# Exploring a nanobody interface with a MarR family regulator

The target is a DNA-binding transcriptional regulator of the MarR family, from Actinomycetes. The sequence used here may represent just one domain of it.

Target sequence: MPKQTREQRLLELVSAFTELGPAWVRWVHACLPAQTVSYPRLRLLSGLKCHEGGMTMKQLATALEVTPRRVTALVDALEEDGLVERFAHPGDGRSTVVVISKRGLAQHREAWTQHQDEVAVAFGDLSNADQEQLLAITYRLTDAFRARLEAKATVTNPEPAPESTIIRRNRRLRTAPPGIGA

Starting nanobody (VHH): QVQLVESGGGSVQAGGSLRLSCAASGYDVSNYNLGWFRQAPGKEREGVAALNLSGFSPYYADSVKGRFTVSLDNAKNTVYLQMNSLKPEDTALYYCAAQPKSRPGLLEPETYEYWGQGTQVTVSA

The predicted pose of the binder on its target:
């Protein structure tokens, strides 16, 4: 049989990833226990658990690879449920530091490991060799996408407004305790 | 000129806790995967815990899962290993190590480029 051209293969990869994305999201969500926060919120808690001293909203947006508006929505929901707390950054009063609460730690502990174990079951259908290849390829693609996205953002935003100008998001926040703030 | 310096080792009775620190200099820890390794006398160095910040995914060896926790403090450029419910089998020289991001084998010593000098942990029965 004639082989695909390189061009045909590249376009087929685009199509395959377009189908894989929603399937992955559905699988991840299907593995959540009932009464668990949404996966994006759980993932945000997981990141906070790994970062002593908390994370700024900017650090969260970067780490989660989502917009600042999306981070704000996630943090608002978690704060409303008592799972995180906000503090003014000790060195920059315009910045907000987010810290996981005791209730947030407990909820993360109840859900995270079991969820990750269940999600991982789907990879068990692959051979060990395929799992190793997939892991390497996935890391390489992730880095390539991040680099290309960073390059596009630099080109499309040549004149950023001064970010030191705070217009309205300086809510009355408690001062961060000692050791809180990154 | 990446440097890693461990601290916090010591002696403790079984069931006790210790917290190891790994201070990094010469680079930003957010650009590397960070791992804790240990080597008991006469044994091969083995992975204990690693932190892949890109995926918010800590990884643990089965022998320490549920007892050890790895974490990062960005402001101090420091990685921690909290060790609870310590057992005599945990006695070893513990090392902090770093590998470039996007490298598999987070618990495999062969994939790590930078190493600390080690800190001794001794757990008595």
């Amino acid at each position: 049989m004639p082989k695909q051209t390189r061009e045909q293969r590249l376009l087929e990869l685009v199509s395959a990833f377009t189908e894989l994305g929603p399937a992955w999201v559905r699988w991840v969500h299907a593995c959540l226990p009932a009464q668990t926060v949404s996966y994006p919120r759980l993932r945000l808690l997981s990141g906070l658990k790994c970062h002593e001293g908390g994370m700024t909203m900017k650090q969260l947006a970067t780490a989660l690879e989502v917009t600042p508006r999306r981070v704000t929505a996630l943090v608002d929901a978690l704060e409303e449920d008592g799972l995180v707390e906000r503090f003014a950054h000790p060195g920059d009063g315009r910045s907000t530091v987010v810290v996981i609460s005791k209730r947030g730690l407990a909820q993360h502990r109840e859900a995270w490991t079991q969820h990750q174990d269940e999600v991982a079951v789907a990879f068990g259908d692959l051979s060990n060799a395929d799992q190793e290849q997939l892991l390497a390829i996935t890391y390489r693609l992730t880095d390539a996408f991040r680099a290309r996205l960073e390059a596009k953002a630099t080109v499309t935003n040549p004149e950023p407004a001064p970010e030191s100008t705070i217009i309205r998001r300086n809510r009355r926040l408690r001062t961060a305790p000692p050791g809180i703030g990154a | 000129q990446v440097q890693l310096v461990e601290s916090g080792g010591g002696s403790v009775q079984a069931g006790g806790s210790l917290r190891l620190s790994c201070a990094a200099s010469g680079y930003d820890v957010s650009n590397y995967n960070l791992g804790w390794f240990r080597q008991a006398p006469g044994k091969e160095r083995e992975g204990v815990a690693a932190l892949n910040l890109s995926g918010f995914s800590p990884y643990y060896a089965d022998s320490v899962k549920g007892r050890f926790t790895v974490s990062l403090d960005n402001a101090k450029n420091t990685v921690y290993l909290q060790m609870n419910s310590l057992k005599p089998e945990d006695t070893a020289l513990y090392y902090c190590a770093a590998q470039p991001k996007s490298r598999p084998g987070l618990l495999e010593p062969e994939t790590y480029e930078y190493w600390g000098q080690g800190t001794q942990v001794t757990v008595s029965a």

The site includes a helix running through target Arg43 and Cys50, the adjoining loop with His51 and Glu52, and a helical stretch bearing Tyr139, Asp143 and Arg146. The nanobody meets the first helix with its CDR2 loop, the target's loop with its framework, and the Tyr139 region with both CDR2 and CDR3. Residues are numbered sequentially along each chain, not by an antibody scheme.

All structures and binding outcomes here are computed predictions, not measurements. Each variant is built on the incumbent, the best design so far, and compared with it.

## 1. Ser54Gly + Gly55Ser

These neighbouring CDR2 swaps have a positive predicted effect, and the variant becomes the incumbent. Binder Ser54 gives up a hydrogen bond to target Arg146, while the new Gly54 and Ser55 only graze target Arg43 and Trp112, respectively.

Elsewhere, binder Phe56 trades target Leu64 for Cys50, binder Pro58 leaves that cysteine, and framework Ala75 meets target Ala182. Moving the flexible glycine may let the loop settle differently, though neither swap can be credited alone.

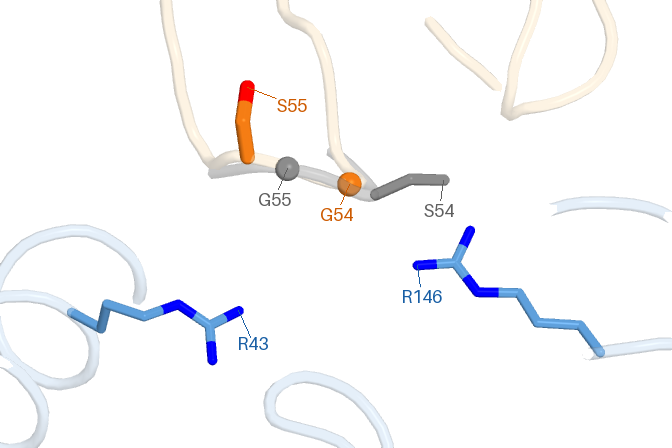
Ser54Gly + Gly55Ser with target Arg43 and Arg146, showing old side chains in gray, new ones in orange and target residues in blue. Each close-up shows one of several predicted models, with close polar atoms joined by dashes; the text follows the consensus of the predictions, so the two can differ.

## 2. Leu51Phe + Ser55Asp

With this CDR2 pair, predicted binding is far weaker. In the incumbent, Leu51 rests against target Cys50 and Ser55 brushes target Trp112, but the variant yields no reliable bound arrangement. The larger ring may crowd the cysteine, or the new charge may be poorly accommodated. Both swaps are dropped.

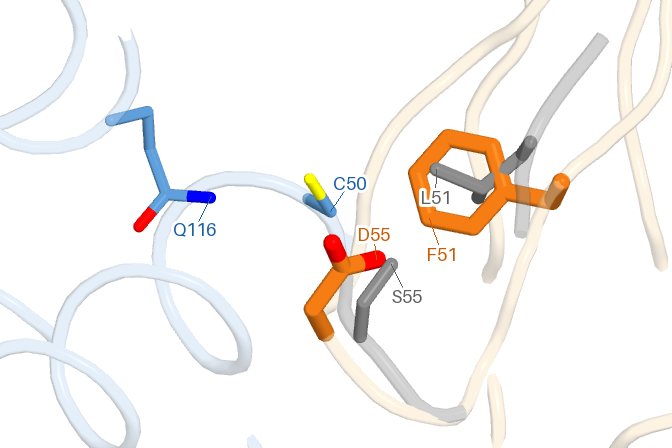
Leu51Phe + Ser55Asp, shown with target Cys50 and Gln116.

## 3. Phe56Tyr + Pro104Val

Combining these swaps in CDR2 and CDR3 is predicted to be severely damaging, so the incumbent stays. Binder Phe56 lies against target Ser46, Gly47, Cys50, His51 and Ala63, and binder Pro104 against target Leu135 and Tyr139.

The variant cannot be placed on the target with confidence. Tyrosine adds a hydroxyl that may lack room or a partner, while valine removes proline's backbone constraint. Either could be responsible.

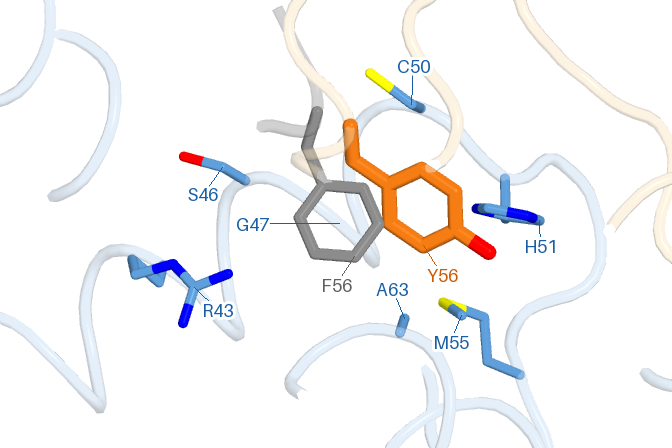
Phe56Tyr among target residues including Ser46, Gly47, Cys50 and Ala63.

## 4. Leu51Asp

The predicted effect of this single CDR2 swap is strongly negative, and it is discarded. Leucine offers target Cys50 a nonpolar surface, whereas with aspartate no convincing complex emerges. A short, charged side chain is costly to remove from water and probably cannot replace that packing.

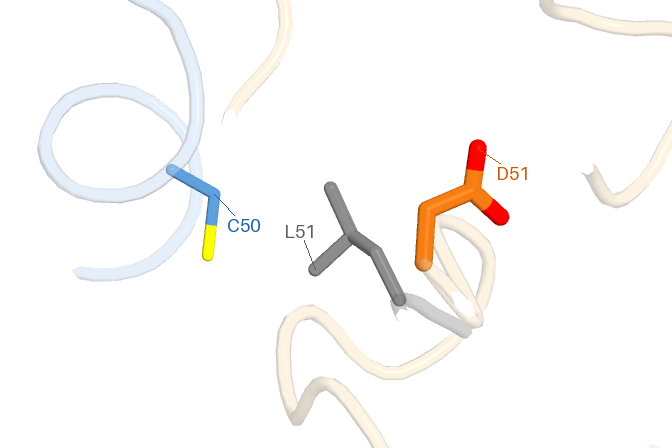
Leu51Asp beside target Cys50.

## 5. Ser102Gly

Removing this CDR3 side chain weakens predicted binding. The incumbent's Ser102 sits against target Tyr139 and hydrogen-bonds to Arg146, but glycine only skims Tyr139 and Asp143. Binder Phe56 also loses its contact with target Cys50. The serine, which is retained, seems to supply useful packing and a polar link.

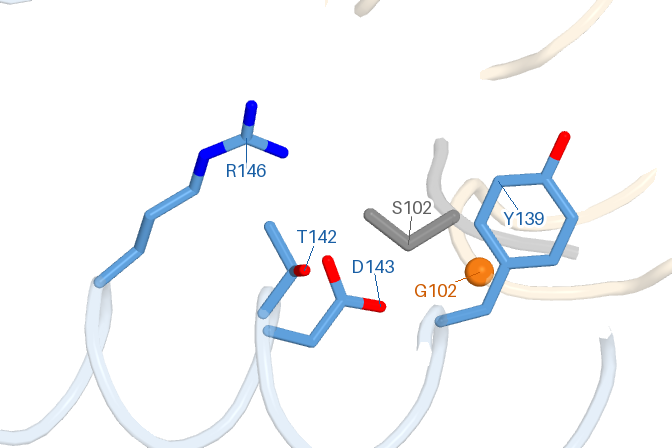
Ser102Gly with target Tyr139, Thr142, Asp143 and Arg146.

## 6. Gly54Val

The modelled interface deteriorates with valine at this CDR2 position, so glycine stays. A faint contact with target Arg43 becomes a backbone hydrogen bond, and binder Ser102 gains packing against target Asp143, while binder Phe56 leaves target Cys50. These contacts do not readily explain the result. A branched side chain may strain a turn that glycine adopts easily.

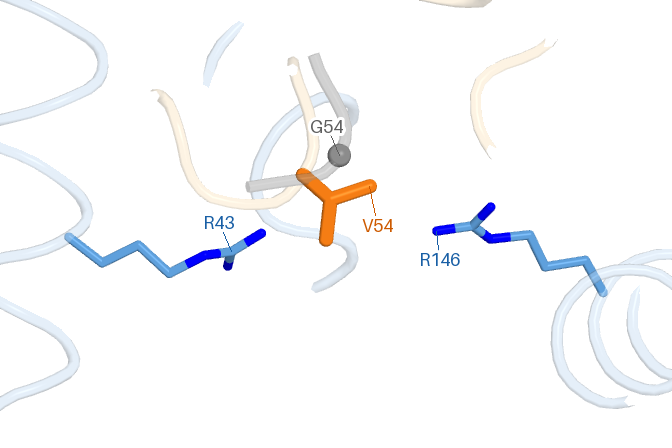
Gly54Val with target Arg43 and Arg146.

## 7. Ser57Ile

This CDR2 swap is predicted to be advantageous and is carried forward. Serine scarcely reaches target Trp112, whereas isoleucine settles against target Gln116. Glutamine has a polar tip but a hydrocarbon stem, which can suit a nonpolar neighbour. The added packing plausibly outweighs the loss of binder Phe56's contact with target Cys50.

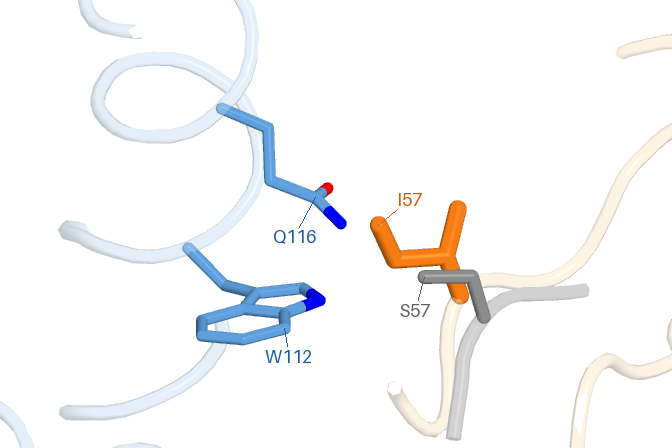
Ser57Ile alongside target Trp112 and Gln116.

## 8. Pro58Thr

Predicted binding is stronger with threonine at this CDR2 position, giving a new incumbent. The proline has no stable target contact, and threonine only brushes target Cys50. Nearby, however, binder Phe56 gains a backbone hydrogen bond to target Ser46. The benefit may be indirect, with removal of proline's ring letting the backbone adjust.

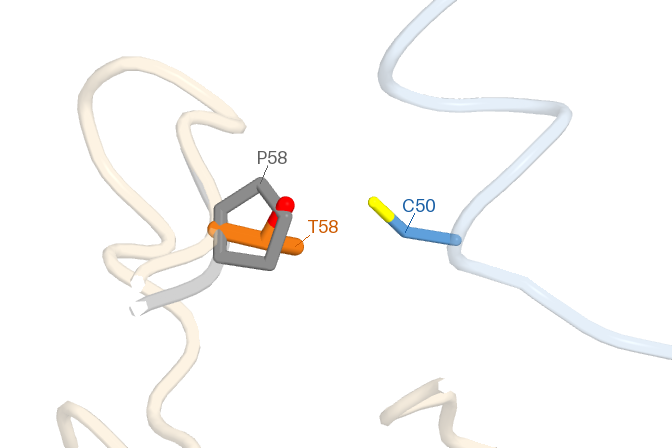
Pro58Thr with target Cys50.

## 9. Ser30Asp + Leu34His

The modelled interface improves with these CDR1 swaps, and both join the incumbent. Binder Ser30 has no lasting target partner, but Asp30 hydrogen-bonds to target His51. Neither leucine nor histidine at binder position 34 makes steady contact.

Framework Asn74 now also leans on target His51 and hydrogen-bonds to Gln59, while binder Phe56 loses its contact with that histidine and its bond to target Ser46. Aspartate offers the visible explanation, but an indirect contribution from His34 cannot be excluded.

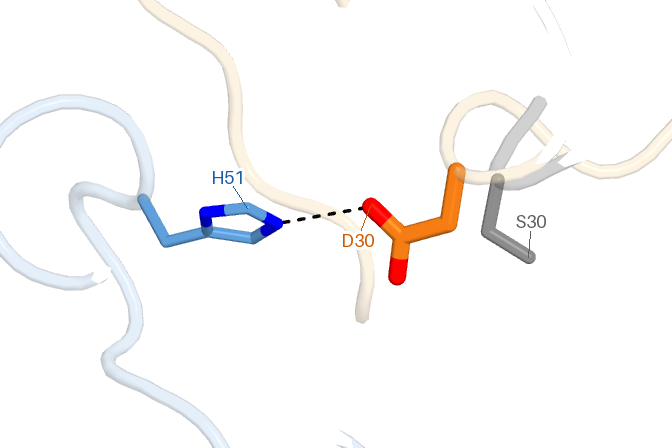
Ser30Asp next to target His51.

## 10. Ser102Arg

Arginine in CDR3 is predicted to be tolerated, with no clear gain, and the incumbent stands. Binder Ser102 already touches target Tyr139 and hydrogen-bonds to Asp143 and Arg146. Arginine spreads across these residues and target Thr142, forming a salt bridge with Asp143. It also brings positive charge close to Arg146, so attraction and repulsion may roughly cancel.

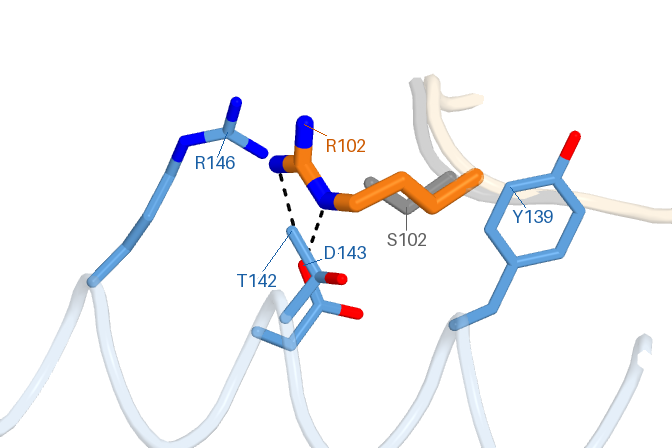
Ser102Arg with target Tyr139, Thr142, Asp143 and Arg146.

## 11. Leu51Pro

Proline at this CDR2 position makes predicted binding much weaker and is rejected. Leucine's packing against target Cys50 disappears without replacement. Binder Asp30 also loses its bond to target His51, and binder Asn74 parts from both His51 and Gln59. Such distant losses suggest that the leucine helps seat the surrounding nanobody surface.

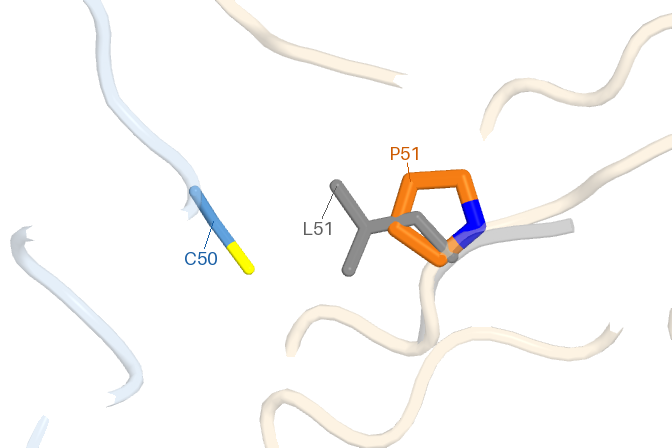
Leu51Pro with target Cys50.

## 12. Pro104Leu

The predicted effect of this CDR3 swap is negative, so proline remains. It rests on target Tyr139, while leucine also reaches target Leu135 and Ala136. The wider contact does not account for the decline. Proline's rigidity may matter more here than extra nonpolar surface.

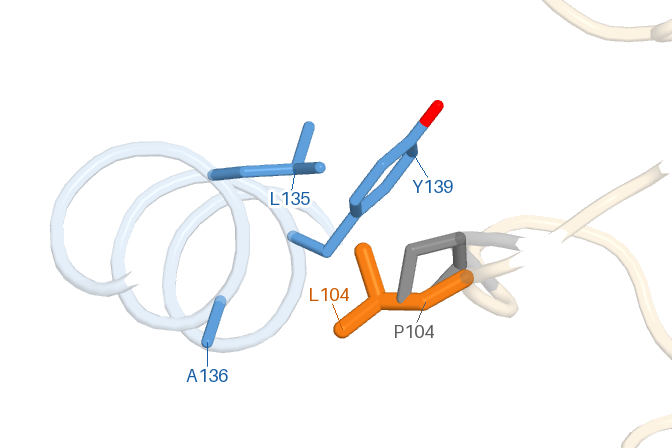
Pro104Leu beside target Leu135, Ala136 and Tyr139.

## 13. Asp30Thr + Ser55Phe

The modelled interface deteriorates sharply with these CDR1 and CDR2 swaps, and neither is kept. Threonine reduces the hydrogen bond with target His51 to a glancing contact. Binder Ser55 grazes target Arg43 and Trp112, and phenylalanine, despite its size, merely grazes Trp112.

Binder Ile57 loses target Gln116, while binder Phe56 picks up target Leu64. The new ring may displace CDR2, but its effect cannot be separated from threonine's.

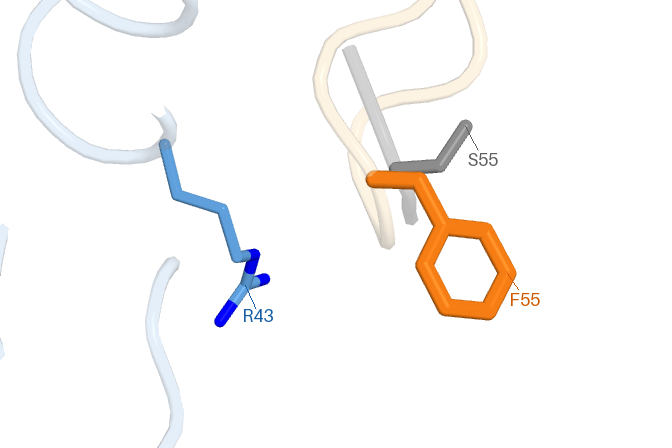
Ser55Phe with target Arg43.

## 14. Gly54Ala

Predicted binding is essentially unchanged by this CDR2 swap, and the incumbent keeps glycine. Both residues make a backbone hydrogen bond to target Arg43, and with alanine, binder Phe56 regains its backbone bond to target Ser46. Given the earlier valine result, this position appears to accept a methyl group more readily than a branched side chain.

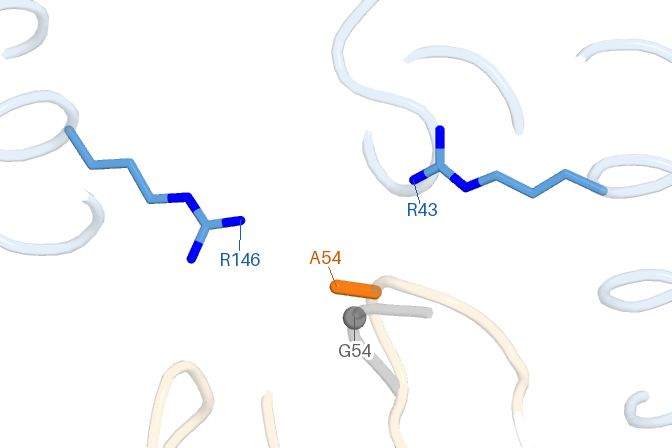
Gly54Ala with target Arg43 and Arg146.

## 15. Asp30Thr + Ser102Asn

Together, these CDR1 and CDR3 swaps are predicted to be damaging and are set aside. Threonine again forfeits the hydrogen bond to target His51, although binder Phe56 gains contact with that histidine.

Binder Asn102 sits against target Tyr139 and Thr142 and hydrogen-bonds to Asp143 and the Tyr139 backbone, but lacks serine's bond to Arg146. Either lost bond could contribute, since neither swap is tested alone.

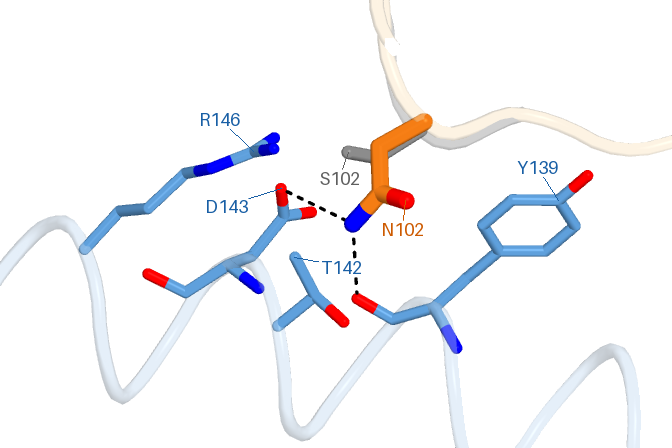
Ser102Asn with target Tyr139, Thr142, Asp143 and Arg146.

## The resulting design

Variant 9 is the best overall, with far stronger predicted binding than the starting nanobody and a confidently modelled interface. It carries Ser30Asp + Leu34His + Ser54Gly + Gly55Ser + Ser57Ile + Pro58Thr.

Final sequence: QVQLVESGGGSVQAGGSLRLSCAASGYDVDNYNHGWFRQAPGKEREGVAALNLGSFITYYADSVKGRFTVSLDNAKNTVYLQMNSLKPEDTALYYCAAQPKSRPGLLEPETYEYWGQGTQVTVSA

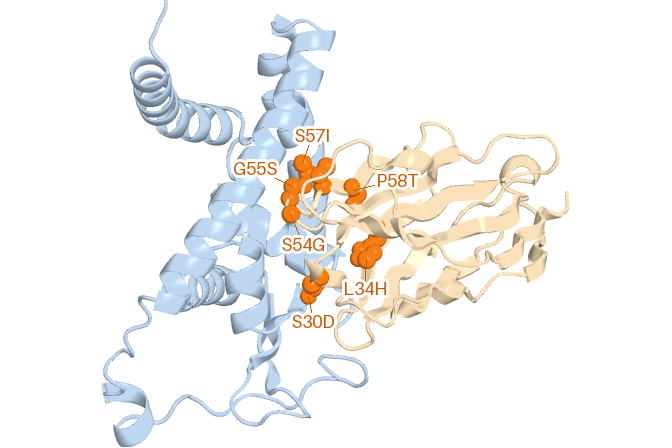
The final complex, with the target in pale blue, the binder in pale orange and side chains that differ from the start as orange spheres.

## What this target wants from a binder

The predictions favor nonpolar packing from CDR2: Leu51 against target Cys50, Phe56 against target Ser46, Gly47 and Ala63, and Ile57 against target Gln116. Around these, they favor glycine or alanine at binder position 54 and threonine over proline at 58.

Target Tyr139 is met by binder Asn52, Ser102 and Pro104. Position 102 appears to need a side chain capable of polar bonds, with serine doing as well as arginine, while proline is preferred to leucine at 104.

The target's loop draws largely polar partners. Binder Asp30 and Asn74 engage its His51, though aspartate's benefit is seen only alongside His34. Framework Arg19, Ser71, Tyr80 and the Leu72 backbone hold target Glu52 in the model, but their importance is untested.

The predictions argue against aspartate or proline at binder position 51, valine at 54 and glycine at 102. Phe51, Asp55, Phe55, Tyr56, Thr30, Asn102 and Val104 fare poorly in pairs, so their individual costs remain uncertain. Extra contacts alone do not ensure stronger predicted binding, and the models seem to favor those that also suit the shape of the binder's loops.